# Shaping a nanobody against an Enterococcus DUF3013 protein

A phenylalanine flanked by two glutamates marks this site on a DUF3013 family protein from Enterococcus. It lies on an acidic strand, with helices and loops completing the surface. A script chose substitutions in a 113-residue nanobody, and each round was compared with the best so far, the working design. All structures were predicted, and every outcome comes from comparing computed interface scores, with nothing measured.

Target sequence, possibly a single domain: MKTNMLTYLDEALTKKIPDYDVALDWDTKNHTIEIILRLFAENKEKLAIDDAAGVESEEEIIEFEDGILLFNPQKSKFAEDDYLAVLPYEGKKGMSKAMLDGLVDYLKDVLDKGQSDLLDFLTDESAAVFELTFDNDVLFALMNSYKTKDGDNYIPYPAY

Starting nanobody: QVQLQESGGGLVQPGGSLRLSCAASGTRFRRNATGWYRQAPGKERELVASITRGGRLDYAESVEGRFTISRDNVKNTLYLQMNSLKPEDTAMYYCRDRFRRSWGQGTQVTVSS

The predicted pose of the binder on its target:
Amino acid sequence: MKTNMLTYLDEALTKKIPDYDVALDWDTKNHTIEIILRLFAENKEKLAIDDAAGVESEEEIIEFEDGILLFNPQKSKFAEDDYLAVLPYEGKKGMSKAMLDGLVDYLKDVLDKGQSDLLDFLTDESAAVFELTFDNDVLFALMNSYKTKDGDNYIPYPAY
Amino acid sequence: QVQLQESGGGLVQPGGSLRLSCAASGTRFRRNATGWYRQAPGKERELVASITRGGRLDYAESVEGRFTISRDNVKNTLYLQMNSLKPEDTAMYYCRDRFRRSWGQGTQVTVSS
């Protein structure tokens, strides 16, 4: 299997984030790779309203989605506010292994906190908004910790 | 500061048409389930139409066949096309995503001769 940003991320996400729905979407025409993050929770308000007449009630699962966009600054077109974060890659050279490793480590934390926050939002009527939290400074600190091990090692953008 | 901007309401005669728009800045609510609601004076707010992330549509019985919800992901905008309008459609109309509990100012639709 040839190593590129898609295959590297797929393996790393599967290994480090097995408990969450994380998908990759490669848009060959716009030169982007999106990391799609999904969170699920039971709709407790619906469960609290339903009469306990039977066990088999139609269950409503709340689904939340957000995304991280890996983009080519020379070719990609997108609106930044459509994404949780947008991160550039360097054409065919791709992206540094340190950045990819830091991103995967950080996404586990983002999703763990997000899952907890989503459940809190669904059970606390005073909570006005649910959003994922993504702090670029935390990401870059993780990237820098891997940079000591990986140097300038790059993972190439997939060949088309 | 996320703000919802409903627009496109107005005064129309019975049988007329309007298209409502909902734009939001600084939010990704369009990636998730969203919908249109309405509230007539003295009545409770009710769901009119919804669209899921995957595009599944649901409509209140009173508007099915006359109203169409749609989403333009490029413009970050939710629409409600309202045709064959009736006096009972008179209400303040609101858009909302599932992950925000606040309501915008809404847009008034008045159907009267």

Numbering runs sequentially along each chain and follows no antibody scheme.

## Round 1: R31S + F99I

This pair was far inferior by the score and was discarded. In CDR1, Arg31 had formed salt bridges with target Glu34 and Glu65. In CDR3, Phe99 had nestled among the target's Ile62, Phe64, Leu118, Phe121 and Phe130. The variant could not be placed reliably, so the lost charge and the lost ring both remained suspects.

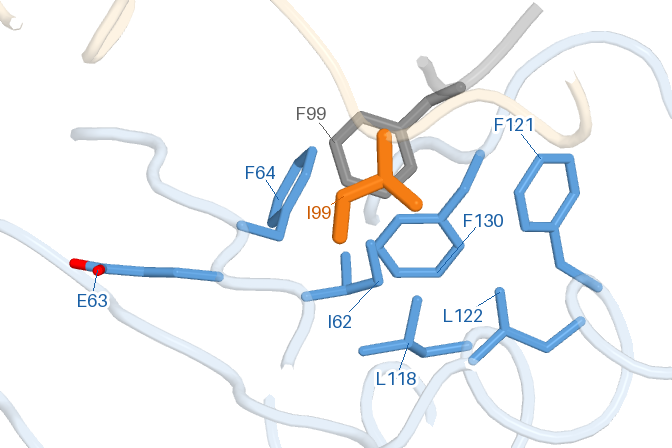
F99I near target Phe64, Phe121 and Phe130, with the old side chain gray, the new one orange and target residues blue. Here and below, any dashes link polar atoms that lie close in one sampled model; only those that persist from model to model count as bonds in the text.

## Round 2: G54Y + D97L + R100S

Predicted binding improved greatly, and all three were carried forward. Where CDR2's Gly54 had made no lasting contact, tyrosine lay against target Glu34, Ile36 and Glu65, hydrogen-bonding to both glutamates. In CDR3, position 97 stayed out of contact, while Ser100 gave up arginine's salt bridge to target Glu131. The tyrosine offered the most visible explanation, but the pose also shifted and no substitution was isolated.

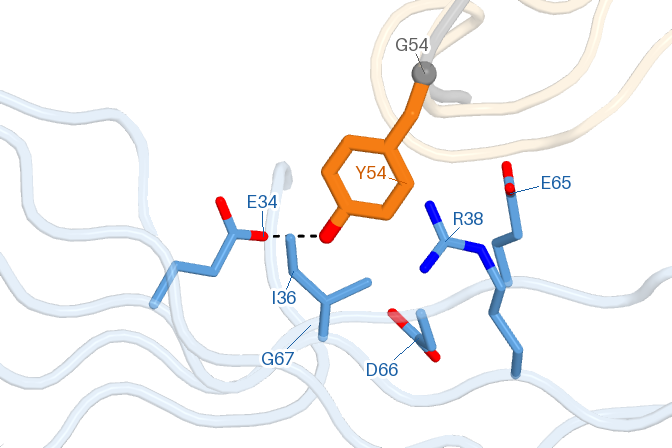
G54Y beside target Glu34, Ile36 and Glu65, with the old binder laid onto the new pose.

## Round 3: Y54F + R56A

The modelled interaction got weaker, and neither change stayed. Phe54 still rested on target Ile36 and Glu65 but had no hydroxyl to offer Glu34, and Ala56 lost the salt bridge to target Glu63. Both removed a CDR2 partner for a carboxylate, a plausible cost on such an acidic surface.

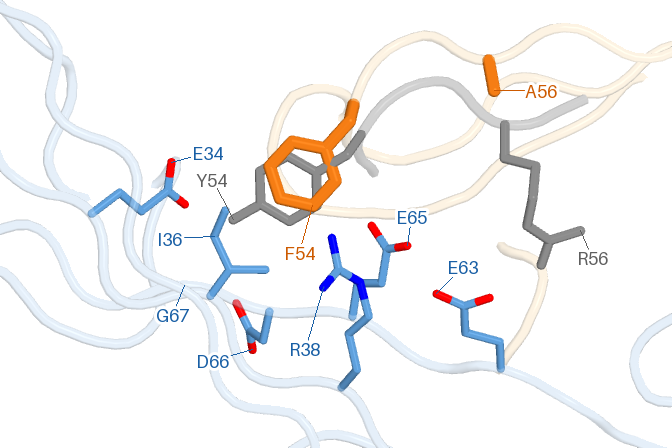
Y54F and R56A with target Glu34, Ile36, Glu63 and Glu65.

## Round 4: T52Y

T52Y was superior by the score and joined the working design. The CDR2 threonine had hydrogen-bonded to target Glu65. Tyrosine instead covered Glu63 and Glu65 and reached a hydrogen bond with Glu59. Its ring probably helped by burying more of the strand while keeping a polar tip.

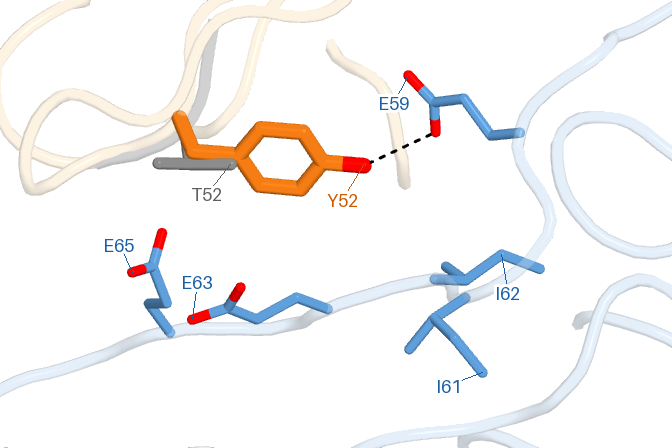
T52Y alongside target Glu59, Glu63 and Glu65.

## Round 5: R30H + Y52F + F99W

Predicted binding was reduced, so the trio was dropped. His30 still touched target Asp82 but lost the salt bridge. Phe52 lost the hydrogen bond to target Glu59 and only grazed Glu63 and Glu65. Trp99 preserved phenylalanine's contacts, which made the polar losses the more visible explanation without clearing the larger ring.

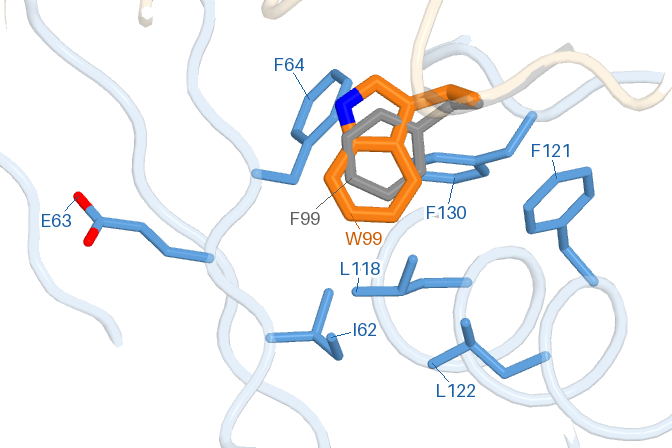
F99W among target Ile62, Phe64, Leu118, Phe121 and Phe130.

## Round 6: R28I + S50E + F99Y

The modelled interaction became much weaker, and the set was rejected. Ile28 could not keep CDR1's salt bridge from that position to target Asp82. Glu50 lost serine's hydrogen bond to target Glu59 and brought negative charge toward an acidic partner. Tyr99 still occupied the hydrophobic pocket and added hydrogen bonds to the target backbone, so the less favorable charge seemed the likelier problem.

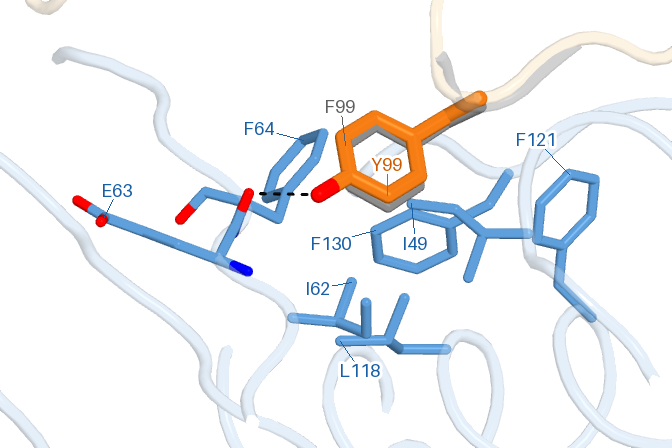
F99Y with target Ile49, Glu63, Phe64 and Phe130.

## Round 7: F29I + N32Y

These CDR1 substitutions improved predicted binding and were both kept. Position 29 had no regular target contact before or after. Asn32 had none by this stage either, whereas Tyr32 settled against target Phe64 and Glu131, plausibly extending the buried patch. The pose also moved, trading framework contacts for a salt bridge between binder Arg98 and target Glu60, so the ring could not take sole credit.

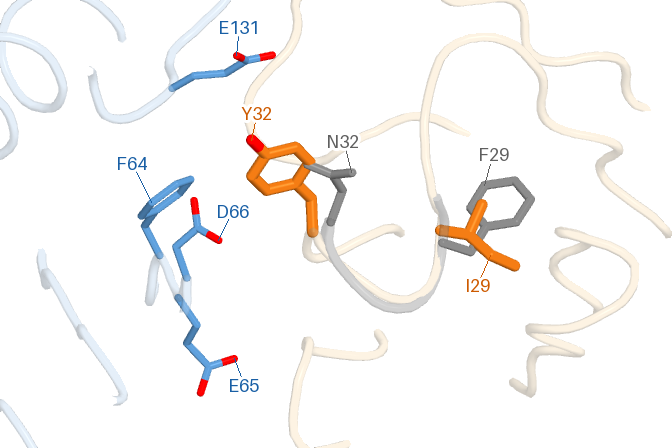
N32Y and F29I, shown with target Phe64 and Glu131.

## Round 8: R98M

Predicted binding was essentially unchanged, and Arg98 stayed. Methionine lost both the salt bridge to target Glu60 and the packing against Ile62. Those CDR3 contacts apparently contributed little, a reminder that a visible salt bridge need not be an important one.

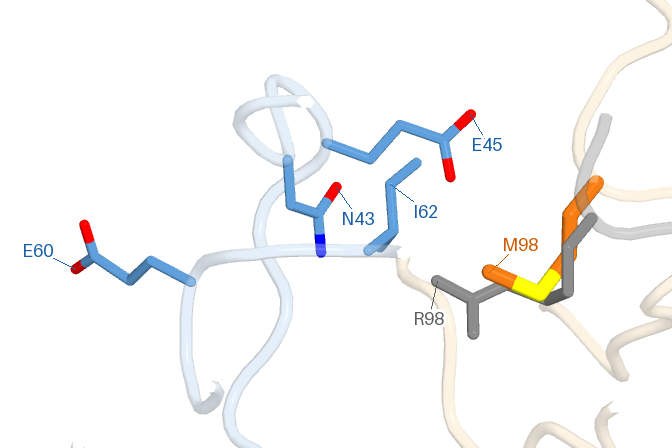
R98M near target Glu60 and Ile62.

## Round 9: R53S + F99L + R101E

This combination was far inferior by the score and was set aside. CDR2's Arg53 had bridged target Glu34 and Asp66, Phe99 had filled the pocket, and CDR3's Arg101 had lain against target Phe121 and Glu125. No dependable pose emerged. Removing two positive charges, adding a negative one and losing the ring could each have contributed.

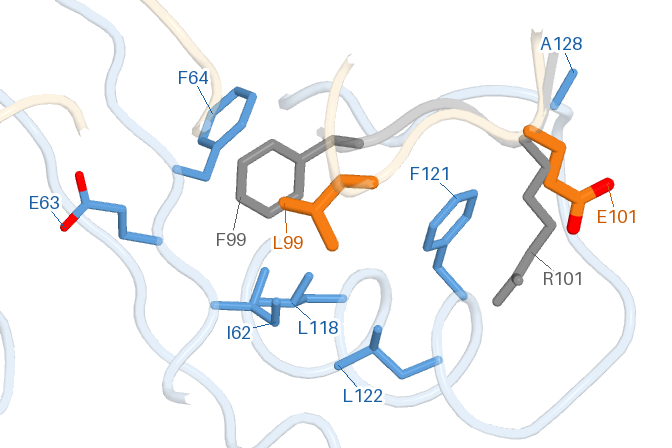
F99L and R101E with target Phe64, Leu118, Phe121 and Ala128.

## Round 10: R31Y + R101Y

Predicted binding fell sharply, and the working design stood. Arg31 had paired with target Asp66, packed against Asp82 and Tyr83, and hydrogen-bonded to the Tyr83 backbone. Arg101 had bonded to the backbone of target Phe121, Ala127 and Ala128. The variant's placement was too uncertain to show what either tyrosine did.

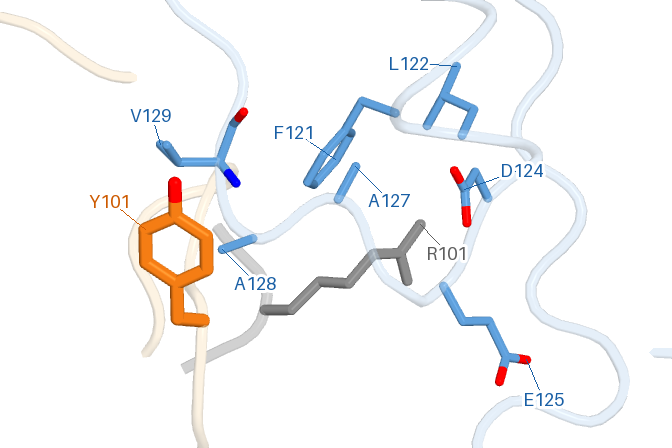
R101Y near target Phe121, Glu125 and Ala128, with the variant laid onto the earlier design's pose.

## Round 11: R101N

The score barely moved, and the substitution was not adopted. In a shifted pose, Asn101 kept contact with target Phe121 and hydrogen bonds to the backbone of Ala127 and Ala128, while losing Glu125. Positive charge therefore seemed unnecessary here.

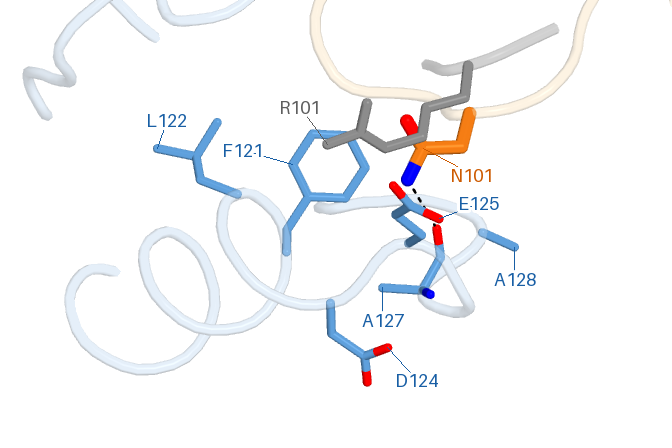
R101N beside target Phe121, Ala127 and Ala128.

## Round 12: Y32A + S100T

The modelled interaction weakened, so both were dropped. Ala32 no longer reached target Phe64 or Glu131, while Thr100, like serine, only brushed target Phe121, Ala128 and Val129. The missing ring was the more apparent cause, consistent with round 7, although the pose shifted too.

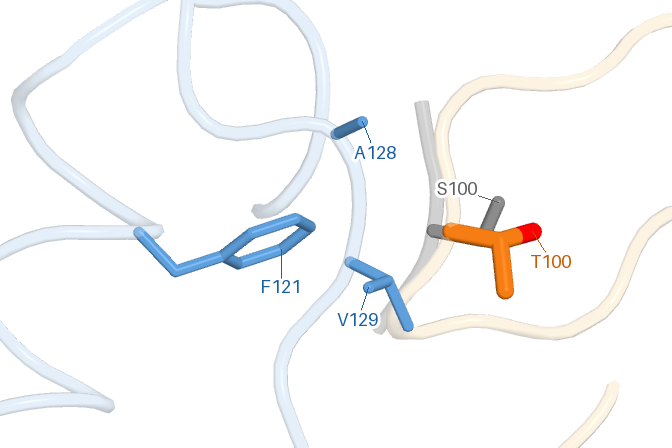
S100T next to target Phe121, Ala128 and Val129.

## Round 13: Y32R + F99M + S100M

Predicted binding was greatly reduced, and none of the three was retained. Arg32 gained a salt bridge with target Glu131 but left Phe64. Met99 remained in the pocket without touching target Ile62 or Glu63, and Met100 stayed peripheral. A new charge pair apparently could not make up for removing two rings around target Phe64.

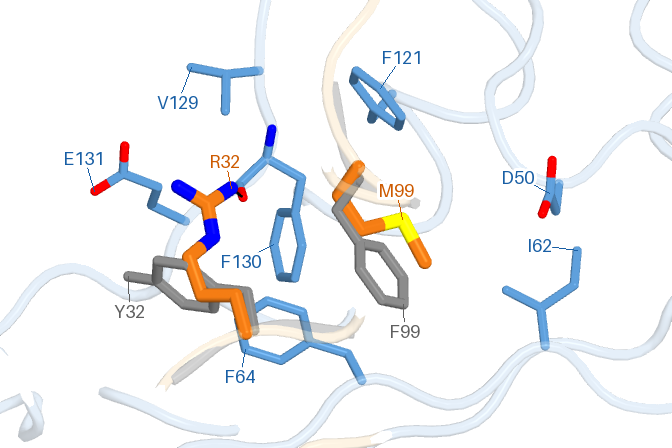
F99M and Y32R with target Ile62, Phe64, Phe130 and Glu131.

## Round 14: R30K + R53L + R56F

The variant was far inferior by the score and went no further. Arg30 had paired with target Asp82, Arg53 with Glu34 and Asp66, and Arg56 with Glu63. There was no trustworthy pose to inspect. Lysine preserves charge, so the hydrophobic replacements in CDR2 were the likelier culprits.

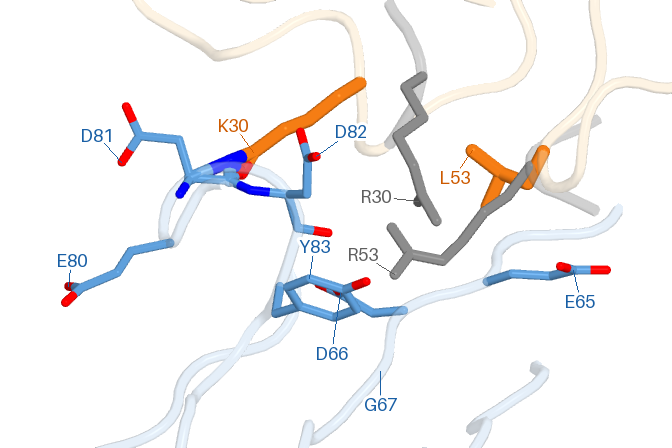
R53L and R30K near target Glu65, Asp66 and Asp82.

## Round 15: R101Y

Alone, R101Y left predicted binding about the same and was not carried forward. The pose moved, but tyrosine still packed on target Phe121 and kept the main-chain hydrogen bond with Ala128, which does not require a particular side chain. This suggested that round 10's loss came from R31Y, alone or in combination.

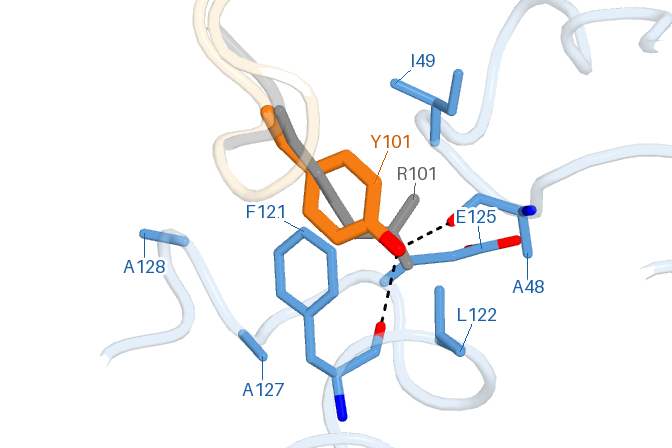
R101Y with target Phe121, Ala127 and Ala128.

## Round 16: F99Y

The modelled interaction held roughly steady, and phenylalanine was retained. In an altered pose, Tyr99 kept target Ile62, Phe64 and the main-chain bond to Phe130. It exchanged packing on Leu118, Phe121 and Phe130 for Ile49 and a hydrogen bond to the Glu63 backbone. This tolerance pointed toward R28I or S50E in round 6, though the working design had since changed.

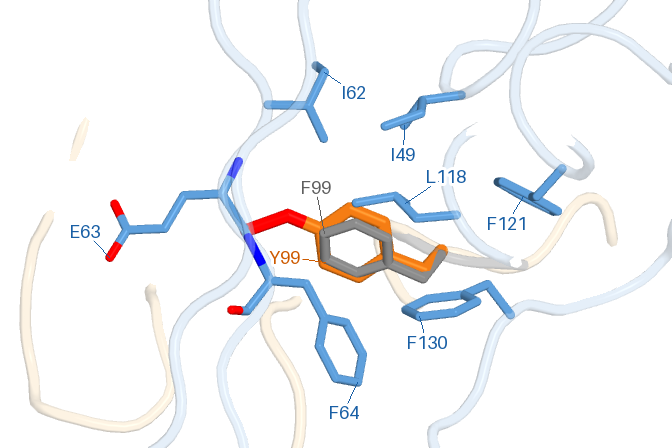
F99Y among target Ile49, Ile62, Glu63 and Phe64.

## Round 17: R28K + F99V

Predicted binding dropped steeply, and the pair was rejected. Lys28 kept the salt bridge to target Asp82 and added one to Asp81. Val99 touched only target Phe64 and Phe130, losing Ile62, Glu63, Leu118 and Phe121 as the pose shifted. An underfilled pocket was the most plausible explanation.

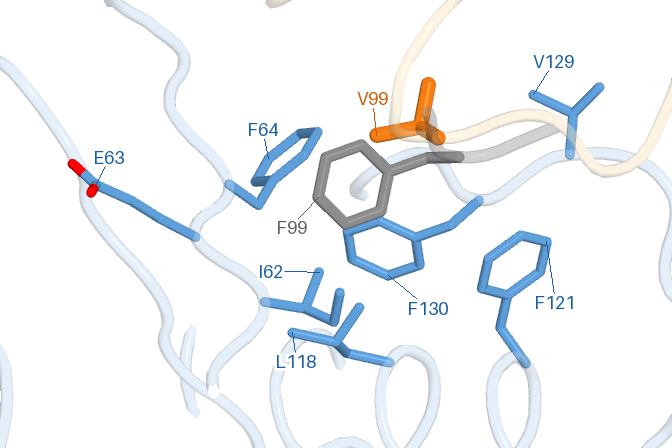
F99V with target Ile62, Phe64, Leu118, Phe121 and Phe130.

## Round 18: Y52T + Y54G

Restoring these two starting residues was inferior by the score, so the tyrosines stayed. Thr52 lost the packing on target Glu63. Gly54 lost target Glu34 and Ile36 and scarcely met Glu65. The result supported the value of the CDR2 tyrosines as a pair.

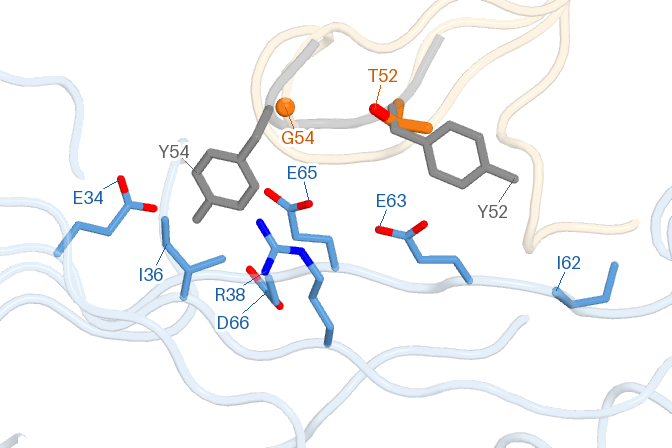
Y54G and Y52T near target Glu34, Ile36, Glu63 and Glu65.

## What this target wants from a binder

The best design came from round 7 and carried F29I + N32Y + T52Y + G54Y + D97L + R100S. It was far superior to the start by the score, with a confidently predicted interface.

Final nanobody: QVQLQESGGGLVQPGGSLRLSCAASGTRIRRYATGWYRQAPGKERELVASIYRYGRLDYAESVEGRFTISRDNVKNTLYLQMNSLKPEDTAMYYCRLRFSRSWGQGTQVTVSS

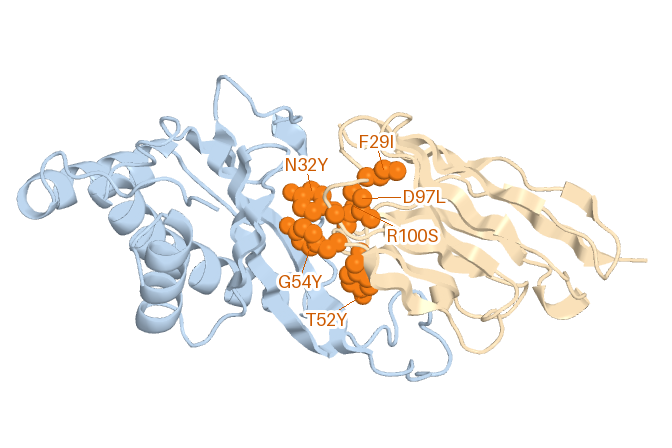
The whole final complex, with the target pale blue, the binder pale orange and side chains that differ from the start as orange spheres.

The predictions favor an aromatic residue at binder position 99, in the pocket formed by target Ile62, Phe64, Leu118, Phe121 and Phe130. Phenylalanine and tyrosine performed similarly. Every variant with an aliphatic residue there fared far worse, though each carried other substitutions.

Around that anchor, they favor tyrosines at binder position 32 against target Phe64 and Glu131, at 52 against Glu63, and at 54 against Glu34, Ile36 and Glu65. Of these, only the gain at 52 was isolated.

They also favor keeping binder Arg31 and Arg53 facing target Asp66 and its neighbors, supported by positive charge at 28 and 30 toward Asp82 and at 56 toward Glu63. This evidence came from combined substitutions, whereas single changes showed that binder positions 98 and 101 could give up their charge at little predicted cost. The changes to avoid are shrinking the aromatic anchor, stripping charge or hydroxyls from CDR1 and CDR2, and probably adding acidic side chains opposite this acidic surface.